# Lab notebook: a nanobody against a phage tail assembly protein

The target is a phage tail assembly protein from Fusobacteriaceae, possibly one domain of it.

Target sequence: MKETNETEDKNIEEKAETQPKNIKPKIELKEDKVIVTLGGPITFNGEKIGKIELDFNSITGAEICEAESESLGKFFTPLPDVNYSTAYQAAIAAKASGIPFEAILELKSKDFRVITECTKGFLLG

Starting nanobody, the first best design: QVQLVESGGGSVQAGGSLRLSCAASGRTFSDFNMAWFRQAPGKERENVAVIVKVEDTEYYAESVKGRFTISRDNAKNTVYLQMNSLKPEDTAVYYCAAAEGPLYEFGRAEKYDYWGQGTQVTVSS

In silico complex, binder last:
């Protein structure tokens, strides 16, 4: 399915042909959400992802359990405290954003590190 | 134990520029999220800018976007705030702050563990 209403997306405002590689992500706070504009936008299953909106306050207990199960099923290296697992942090970010876990895993390293650091801040904080 | 010392404050005419510095001592500050806050007379302390320890990602309050730039020099354990196009509304005591842990609520003063004593910035019309 094509992305609809992408014209207001910050991806469209960027000049893709002139955008240098390794641009660091940008962060905004709006109400209770952390908005991360990716430095390296990606395409996942034909859908363009250039901005990730993290709504940590929307996550349910069921989603937390699902995130833990998904992260351990993909990266089988248990830690004493799962909140320090980067894979778990990525899975929680997927729940907070509505973006598939697999798409979060495809983010460029700088974007991924910012996303998981914000998520870690939520989990430990 | 971390100590933060601000410098570079002073008086300037509207439209002018100032550069604030915040030197950290006691520990290597590359492990900190660093921020500038300000407090105008009769107002609550508000966040101005943050430089996140992960990828030096920057966050700015809307009122200063495009005019202020936060940066850090890890070799000197110093964070800077370059303030351009200053307005009388920017008049305030500016505080440097540091948070050691991961953070997602960057603009909330209670999330910061260490504070400087503040430096006065006065912008005359």
């Amino acid at each position: 399915m094509k992305e609809t209403n992408e014209t207001e997306d910050k991806n469209i405002e960027e000049k893709a042909e002139t955008q240098p590689k390794n641009i660091k992500p940008k962060i905004e706070l709006k109400e209770d959400k952390v908005i991360v504009t990716l430095g390296g936008p990606i395409t996942f299953n034909g859908e363009k992802i250039g901005k990730i909106e993290l709504d940590f306050n929307s996550i349910t207990g069921a989603e937390i359990c699902e995130a833990e199960s998904e992260s351990l099923g993909k990266f089988f290296t248990p830690l004493p405290d799962v909140n320090y697992s980067t894979a778990y942090q990525a899975a929680i970010a997927a729940k907070a954003s509505g973006i598939p876990f697999e798409a979060i895993l495809e983010l460029k390293s700088k974007d991924f590190r910012v996303i998981t650091e914000c998520t870690k801040g939520f989990l430990l904080g | 134990q971390v100590q933060l010392v601000e410098s570079g404050g002073g008086s300037v005419q509207a439209g002018g520029s100032l550069r604030l510095s915040c030197a950290a001592s006691g520990r290597t500050f590359s492990d900190f999220n660093m921020a500038w806050f300000r407090q105008a007379p009769g107002k609550e302390r508000e966040n101005v800018a943050v430089i996140v320890k992960v990828e030096d990602t920057e966050y700015y309050a809307e009122s200063v976007k495009g005019r202020f730039t936060i940066s850090r020099d890890n070799a000197k354990n110093t964070v800077y705030l370059q303030m351009n196009s200053l307005k009388p509304e920017d008049t305030a005591v500016y505080y440097c702050a540091a948070a050691e842990g991961p953070l997602y609520e960057f603009g909330r003063a209670e999330k910061y563990d260490y504070w400087g004593q503040g430096t006065q910035v006065t912008v005359s019309s």

Every structure, contact and binding outcome here is a structure prediction model's reasonable guess; none has been measured.

## Glu55→Phe, Thr57→Ala, Tyr59→Ile, Pro102→Gly

Carrying Glu55→Phe, Thr57→Ala, Tyr59→Ile and Pro102→Gly together, the binder is predicted to bind far worse than the best design so far, which stays unchanged. The first three positions are in CDR2, the last in CDR3. In the starting design, Glu55 forms a salt bridge with the target's Arg113 and packs against Lys110 and Val114. Thr57 touches Lys26 and Ile27, Tyr59 covers Glu28 and Leu29, and Pro102 rests on Glu117, Lys120 and Gly121. The model finds no dependable placement for the mutant, so its new contacts can't be read. Losing the charge at 55 may hurt beside Arg113, but four swaps came together and none can be blamed alone.

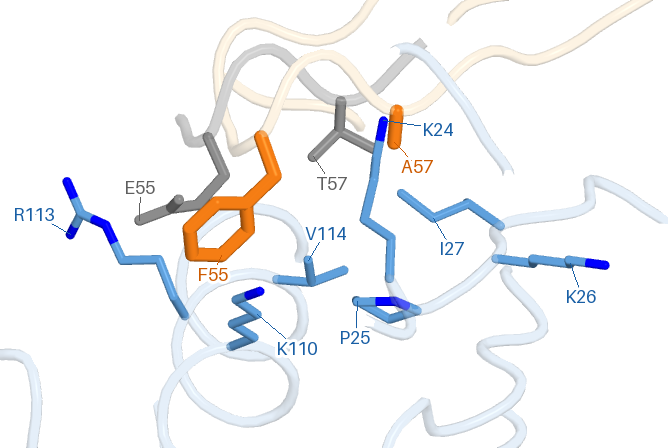
Close-up of Glu55→Phe and Thr57→Ala, old side chains gray and new ones orange, with target residues Lys24, Pro25, Lys26, Ile27, Lys110, Arg113 and Val114 in blue. Here and below, any dashes link polar atoms that lie close in one sampled model; the text goes by what most predictions agree on, which may be fewer bonds.

## Glu55→Gln

For the Glu55→Gln variant, the interface with the target is predicted to be far worse, and the swap is dropped. Glu55, in CDR2, pairs its negative charge with the target's Arg113 and lies against Lys110 and Val114. Gln is almost the same size but neutral, so it can't keep that salt bridge. Between two positively charged target residues, the missing charge is a likely reason for the loss. The mutant's own pose is too uncertain to show what Gln does instead.

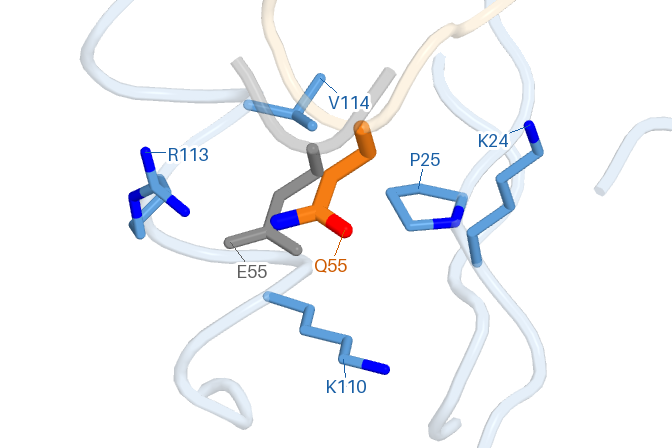
Close-up of Glu55→Gln, with target residues Lys24, Pro25, Lys110, Arg113 and Val114.

## Tyr59→Arg

After Tyr59→Arg, the binder is expected to hold on to the target far more loosely than the best design so far does, so Tyr59 stays. This CDR2 residue lays its aromatic ring over the target's Glu28 and Leu29. Arg could in principle pair with Glu28, but it gives up the ring, which may matter next to Leu29. No trustworthy arrangement of the mutant emerges, so whether such a pair forms is unknown.

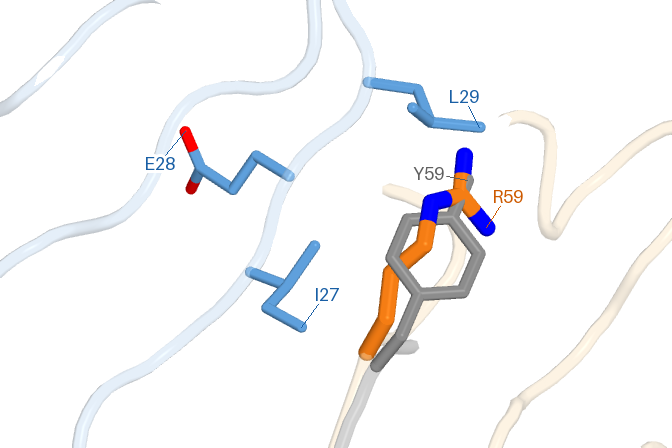
Close-up of Tyr59→Arg, with target residues Ile27, Glu28 and Leu29.

## Thr57→Met

The Thr57→Met variant was built from the best design so far. Toward the target, it is predicted to be by far the weaker binder, and it is not kept. Thr57 is a small CDR2 residue packed against the target's Lys26 and Ile27. Met is greasy enough for Ile27 but longer than Thr, and that extra length may not fit here. This is only a guess, since the model can't settle how the mutant sits.

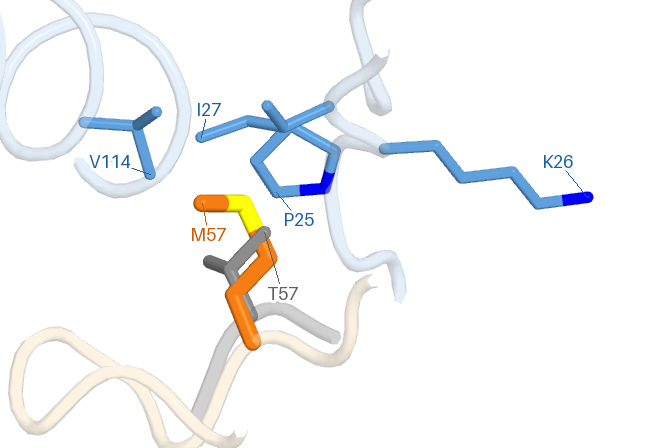
Close-up of Thr57→Met, with target residues Pro25, Lys26, Ile27 and Val114.

## Thr57→His

Carrying Thr57→His, the binder is predicted to bind far worse than the best design so far, which again stands. The starting contacts are the same: Thr57 against the target's Lys26 and Ile27. His brings a bulkier, polar ring. Like Met, it is larger than Thr, so size is a plausible shared problem. Its actual contacts remain unresolved.

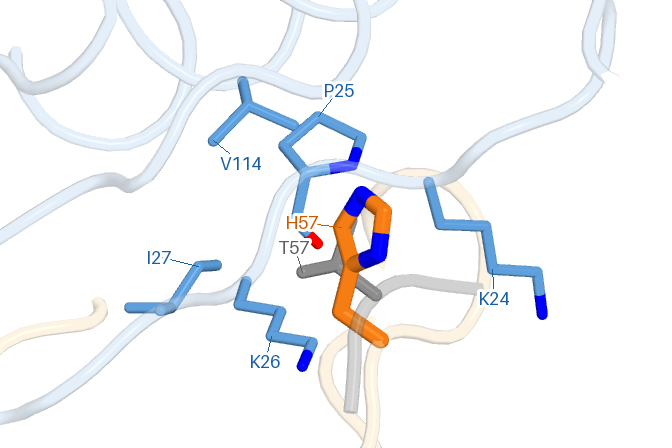
Close-up of Thr57→His, with target residues Lys24, Pro25, Lys26, Ile27 and Val114.

## Val54→Leu

For the Val54→Leu variant, the interface with the target is predicted to be far worse, so Val54 remains. This CDR2 side chain packs among the target's Arg113, Val114 and Glu117, all on a helix. Leu is just as greasy but slightly larger, so the trouble may be room rather than polarity. The prediction offers no reliable view of the mutant interface to confirm it.

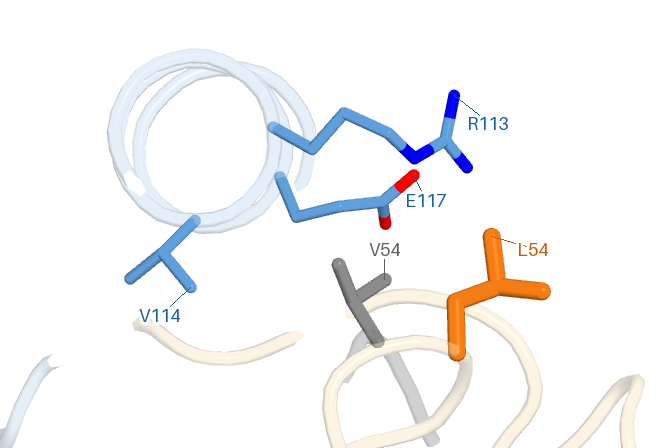
Close-up of Val54→Leu, with target residues Arg113, Val114 and Glu117.

## Glu55→Asp

After Glu55→Asp, the binder is predicted to hold on to the target far more loosely than the best design so far does, and the swap is not carried forward. Glu55 pairs with the target's Arg113 and packs on Lys110 and Val114. Asp keeps the negative charge but is shorter, so it may not reach as well. Set beside the Gln mutant, this suggests that both charge and length count in this background. Again, no firm pose backs up the reading.

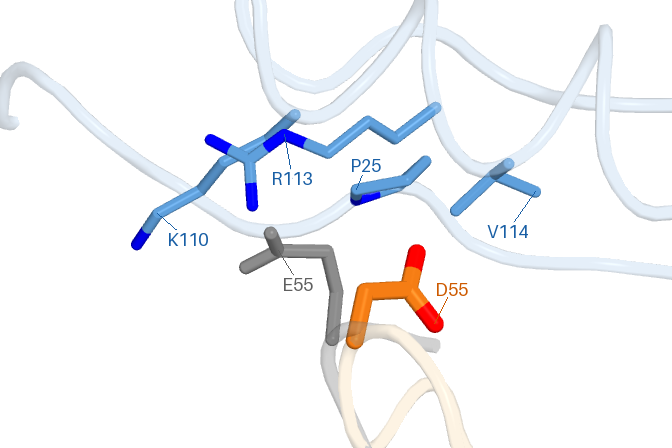
Close-up of Glu55→Asp, the variant laid onto the earlier design's pose, with target residues Pro25, Lys110, Arg113 and Val114.

## Val52→Leu

The Val52→Leu variant was built from the best design so far. Toward the target, it is predicted to be by far the stronger binder, and it becomes the new best design. Val52, in CDR2, only grazes the target's Ile27, while Leu52 packs firmly against it. Tyr59 now reaches Ile27 too, although Phe106 in CDR3 loses its contact with Cys118. Leu's extra length probably helps by covering more of a greasy target residue.

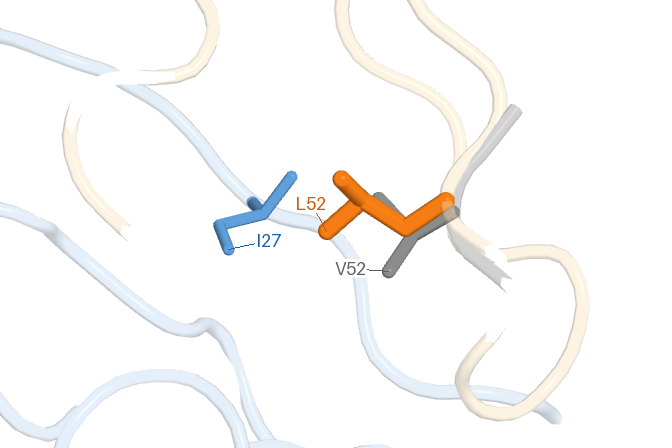
Close-up of Val52→Leu, with target residue Ile27.

## Gly107→Thr

Carrying Gly107→Thr, the binder is predicted to bind about as well as the best design so far, so the swap is not adopted. Gly107, in CDR3, has no side chain and only brushes the target's Leu29. Thr107 does pack against Leu29, yet this brings no predicted gain. One added contact is not always worth something, and the contacts don't say why.

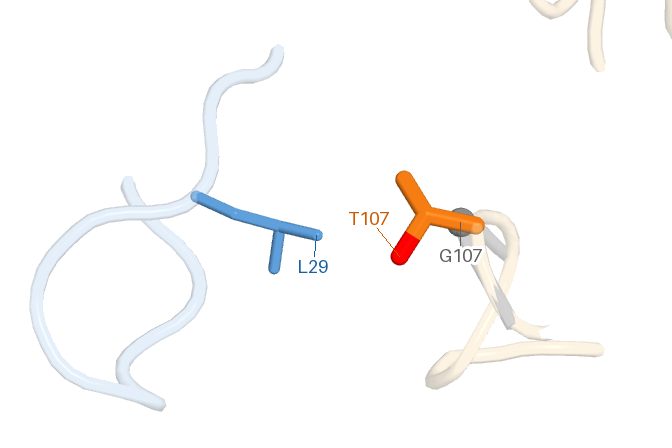
Close-up of Gly107→Thr, with target residue Leu29.

## Glu55→Tyr

For the Glu55→Tyr variant, the interface with the target is predicted to be worse, and Glu55 is retained. Here the mutant's pose is readable. Tyr55 still packs on the target's Lys110 and Arg113, but the salt bridge with Arg113 and the contact with Val114 are gone. The ring apparently doesn't make up for the lost charge pair in this background.

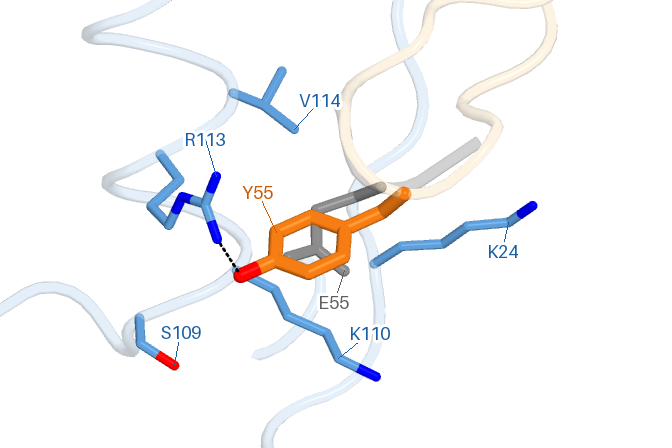
Close-up of Glu55→Tyr, with target residues Lys24, Ser109, Lys110, Arg113 and Val114.

## Tyr104→Leu

After Tyr104→Leu, the binder is predicted to hold on to the target far more loosely than the best design so far does, so Tyr104 stays. This CDR3 residue touches five target residues: Val34, Phe56, Cys118, Gly121 and Phe122. Leu104 keeps Phe56, Gly121 and Phe122 but loses the other two. Nearby, Pro102 also lets go of Glu117 and Gly121. Leu is greasy but smaller and has no aromatic ring, so it probably fills this site poorly.

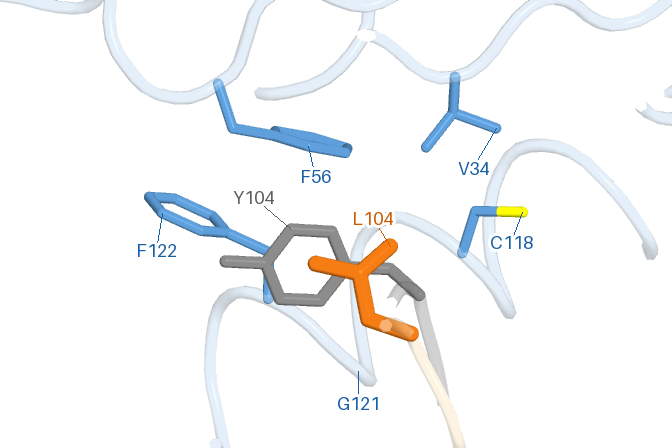
Close-up of Tyr104→Leu, with target residues Val34, Phe56, Cys118, Gly121 and Phe122.

## Phe106→Tyr

The Phe106→Tyr variant was built from the best design so far. Toward the target, it is predicted to be by far the weaker binder, and it is set aside. Phe106, in CDR3, packs on the target's Ile27 and Leu29; Tyr106 keeps only Ile27. The two side chains differ by a single hydroxyl, so a polar group placed against greasy neighbors is the likely cost.

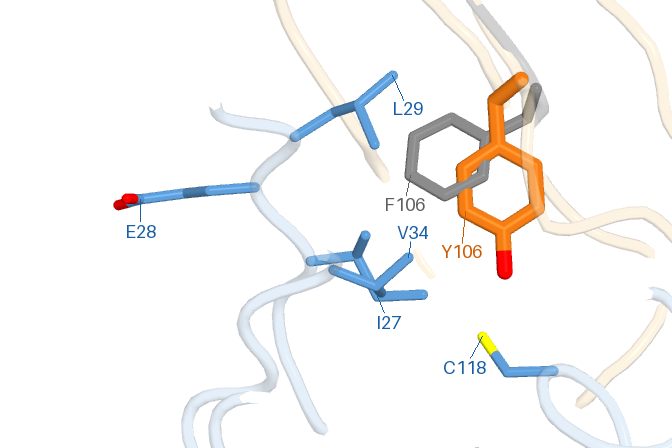
Close-up of Phe106→Tyr, with target residues Ile27, Glu28, Leu29, Val34 and Cys118.

## Tyr59→Val, Pro102→Arg, Tyr104→Gly, Arg108→Ser

Carrying Tyr59→Val, Pro102→Arg, Tyr104→Gly and Arg108→Ser, the binder is predicted to bind far worse than the best design so far, which is unchanged. Before the swaps, Tyr59 packs on the target's Ile27, Glu28 and Leu29, Pro102 on Glu117, Lys120 and Gly121, and Tyr104 on its five-residue site. Arg108 has no lasting target contact. Gly104 has no side chain to fill that site, which may well contribute, but the four effects can't be separated. The mutant's binding mode is left undefined.

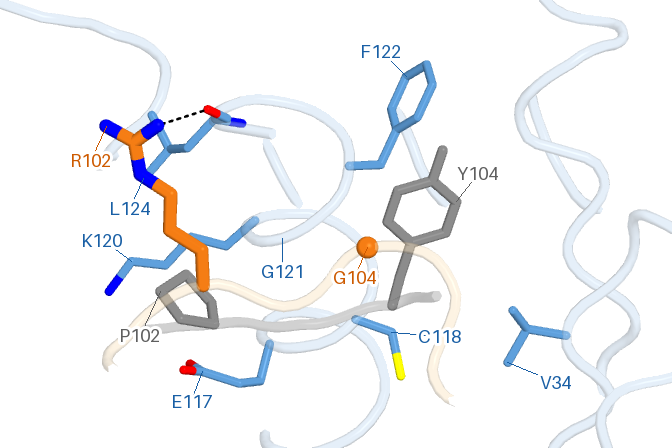
Close-up of Tyr104→Gly and Pro102→Arg, with target residues Val34, Glu117, Cys118, Lys120, Gly121, Phe122 and Leu124.

## Leu52→Phe, Val54→Ile, Glu55→Asp, Glu105→Gly

For the variant with Leu52→Phe, Val54→Ile, Glu55→Asp and Glu105→Gly, the interface with the target is predicted to be far worse, and none of the swaps is kept. Leu52 packs on the target's Ile27, Val54 on Arg113, Val114 and Glu117, and Glu55 pairs with Arg113. Glu105, in CDR3, makes no stable contact. Asp55 also did badly alone in the starting design, so its shorter reach may play a part here. The other shares are unknown, and the model gives no clear picture of the mutant.

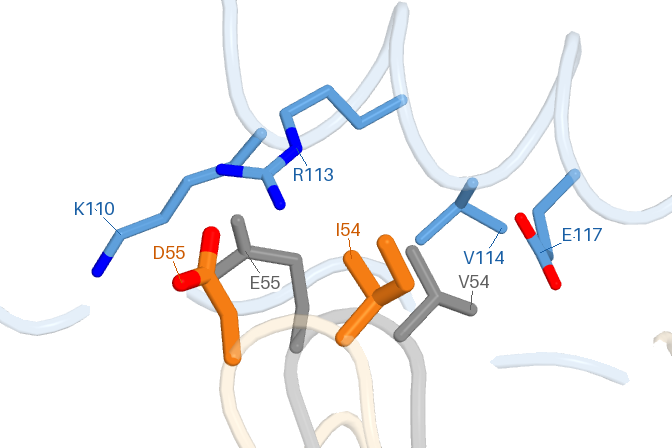
Close-up of Glu55→Asp and Val54→Ile, with target residues Lys110, Arg113, Val114 and Glu117.

## Tyr104→Arg

After Tyr104→Arg, the binder is predicted to hold on to the target far more loosely than the best design so far does, so Tyr104 stays once more. Arg104 gains a hydrogen bond to the target's Asn57 but packs only on Phe122, losing Val34, Phe56, Cys118 and Gly121. A charged side chain probably suits this largely greasy site badly, and one hydrogen bond doesn't appear to repay the lost packing.

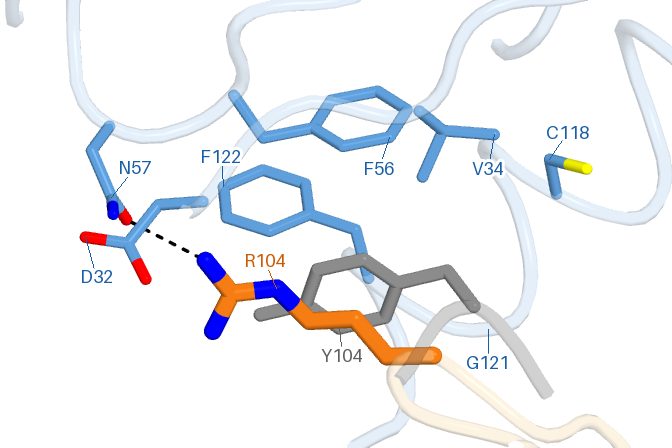
Close-up of Tyr104→Arg, with target residues Asp32, Val34, Phe56, Asn57, Cys118, Gly121 and Phe122.

## Lys53→Arg

The Lys53→Arg variant was built from the best design so far. Toward the target, it is predicted to be the stronger binder, and it becomes the new best design. Lys53, in CDR2, has no steady contact in the design being edited, whereas Arg53 forms a salt bridge with the target's Glu117. Opposite charges plausibly explain the gain, even though Arg53 also sits near the positively charged Lys120.

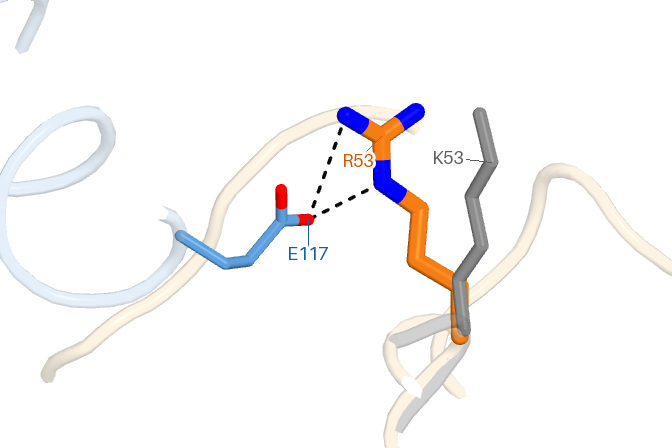
Close-up of Lys53→Arg, with target residue Glu117.

## Glu55→Tyr, Thr57→Val, Glu105→Pro, Gly107→Thr

Carrying Glu55→Tyr, Thr57→Val, Glu105→Pro and Gly107→Thr, the binder is predicted to bind better than the best design so far, and all four swaps are carried forward. Tyr55 gives up the salt bridge with the target's Arg113 but packs on Lys24, Lys110 and Arg113, while its backbone hydrogen-bonds to Lys24. Val57 packs on Lys24 and Ile27, Thr107 on Leu29, and Pro105 lightly touches Leu29 and Asp32.

Elsewhere, the side chains of Tyr104 and Lys111 gain hydrogen bonds to the backbone of Asp32 and Gly125, respectively. Glu58 loses its salt bridge with Lys24, and Pro102 its contact with Gly121. Alone, in an earlier background, Tyr55 was predicted to be worse and Thr107 neutral, so the gain may depend on the combination. No single swap can claim it.

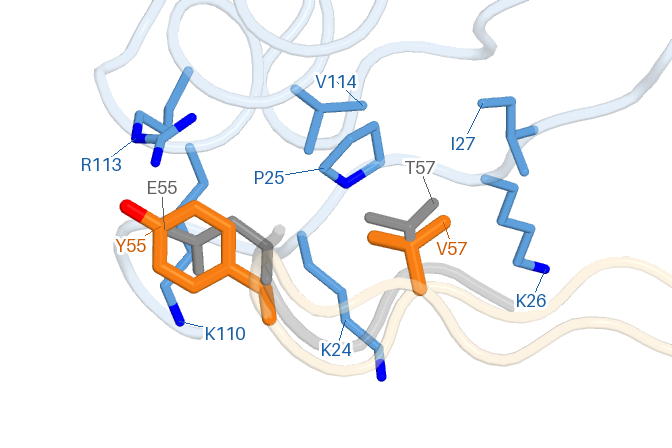
Close-up of Glu55→Tyr and Thr57→Val, with target residues Lys24, Pro25, Lys26, Ile27, Lys110, Arg113 and Val114.

## Tyr59→Arg, in the new background

For the Tyr59→Arg variant, the interface with the target is predicted to be no different in strength, so the swap is not adopted. Arg59 forms a salt bridge with the target's Glu28 but loses Leu29, and Lys65 in the framework gives up its own salt bridge with Glu28. One charge pair seems to replace another, which may be why little changes. The same swap looked far worse in the starting design, so its cost depends on the surrounding residues.

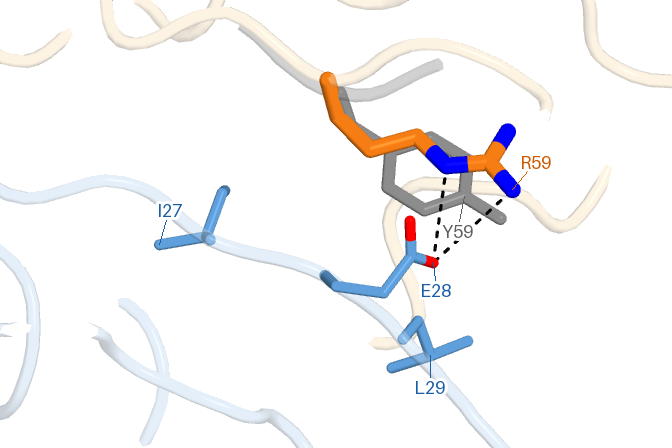
Close-up of Tyr59→Arg, with target residues Ile27, Glu28 and Leu29.

## The best design overall

The best design overall is the mutant that brought in Tyr55, Val57, Pro105 and Thr107, on top of Leu52 and Arg53. It is predicted to bind far better than the starting nanobody.

Final nanobody sequence: QVQLVESGGGSVQAGGSLRLSCAASGRTFSDFNMAWFRQAPGKERENVAVILRVYDVEYYAESVKGRFTISRDNAKNTVYLQMNSLKPEDTAVYYCAAAEGPLYPFTRAEKYDYWGQGTQVTVSS

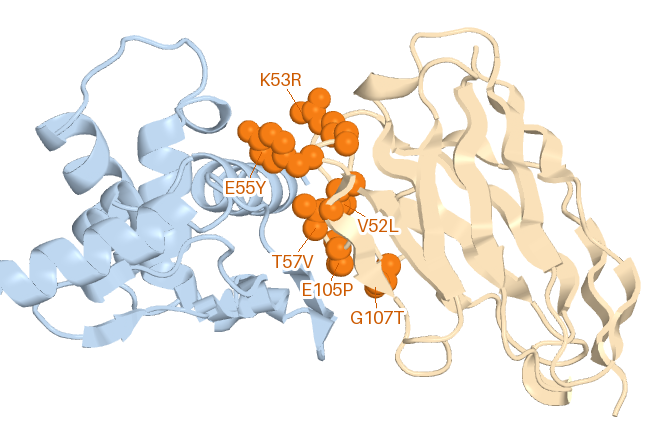
The whole final complex, target in pale blue and binder in pale orange, with the side chains that differ from the start shown as orange spheres.

## What this target wants from a binder

The predictions favor greasy side chains of the right size against the target's Ile27 and Leu29. Leu at 52 is the clearest gain, and Phe at 106 should stay free of a hydroxyl. Position 104 wants Tyr, which fills the site around Val34, Phe56 and Phe122; Leu and Arg both fall far short. Val suits 54, where Leu does badly and Ile appears only in a losing combination.

Charge helps where it finds a partner. Arg at 53 is favored opposite Glu117, and in the final model Lys65 pairs with Glu28 and Arg108 with Asp32.

Some positions depend on their surroundings. At 55, Glu beats Gln and Asp in the starting design and Tyr in the next, yet Tyr belongs to the final combination. At 57, Met and His are best avoided, while Val is supported only as part of that combination. Tyr at 59 is the safe choice, with Arg tolerated only in the later background. Evidence on 102 and 105 comes only from grouped swaps, so those lessons stay open.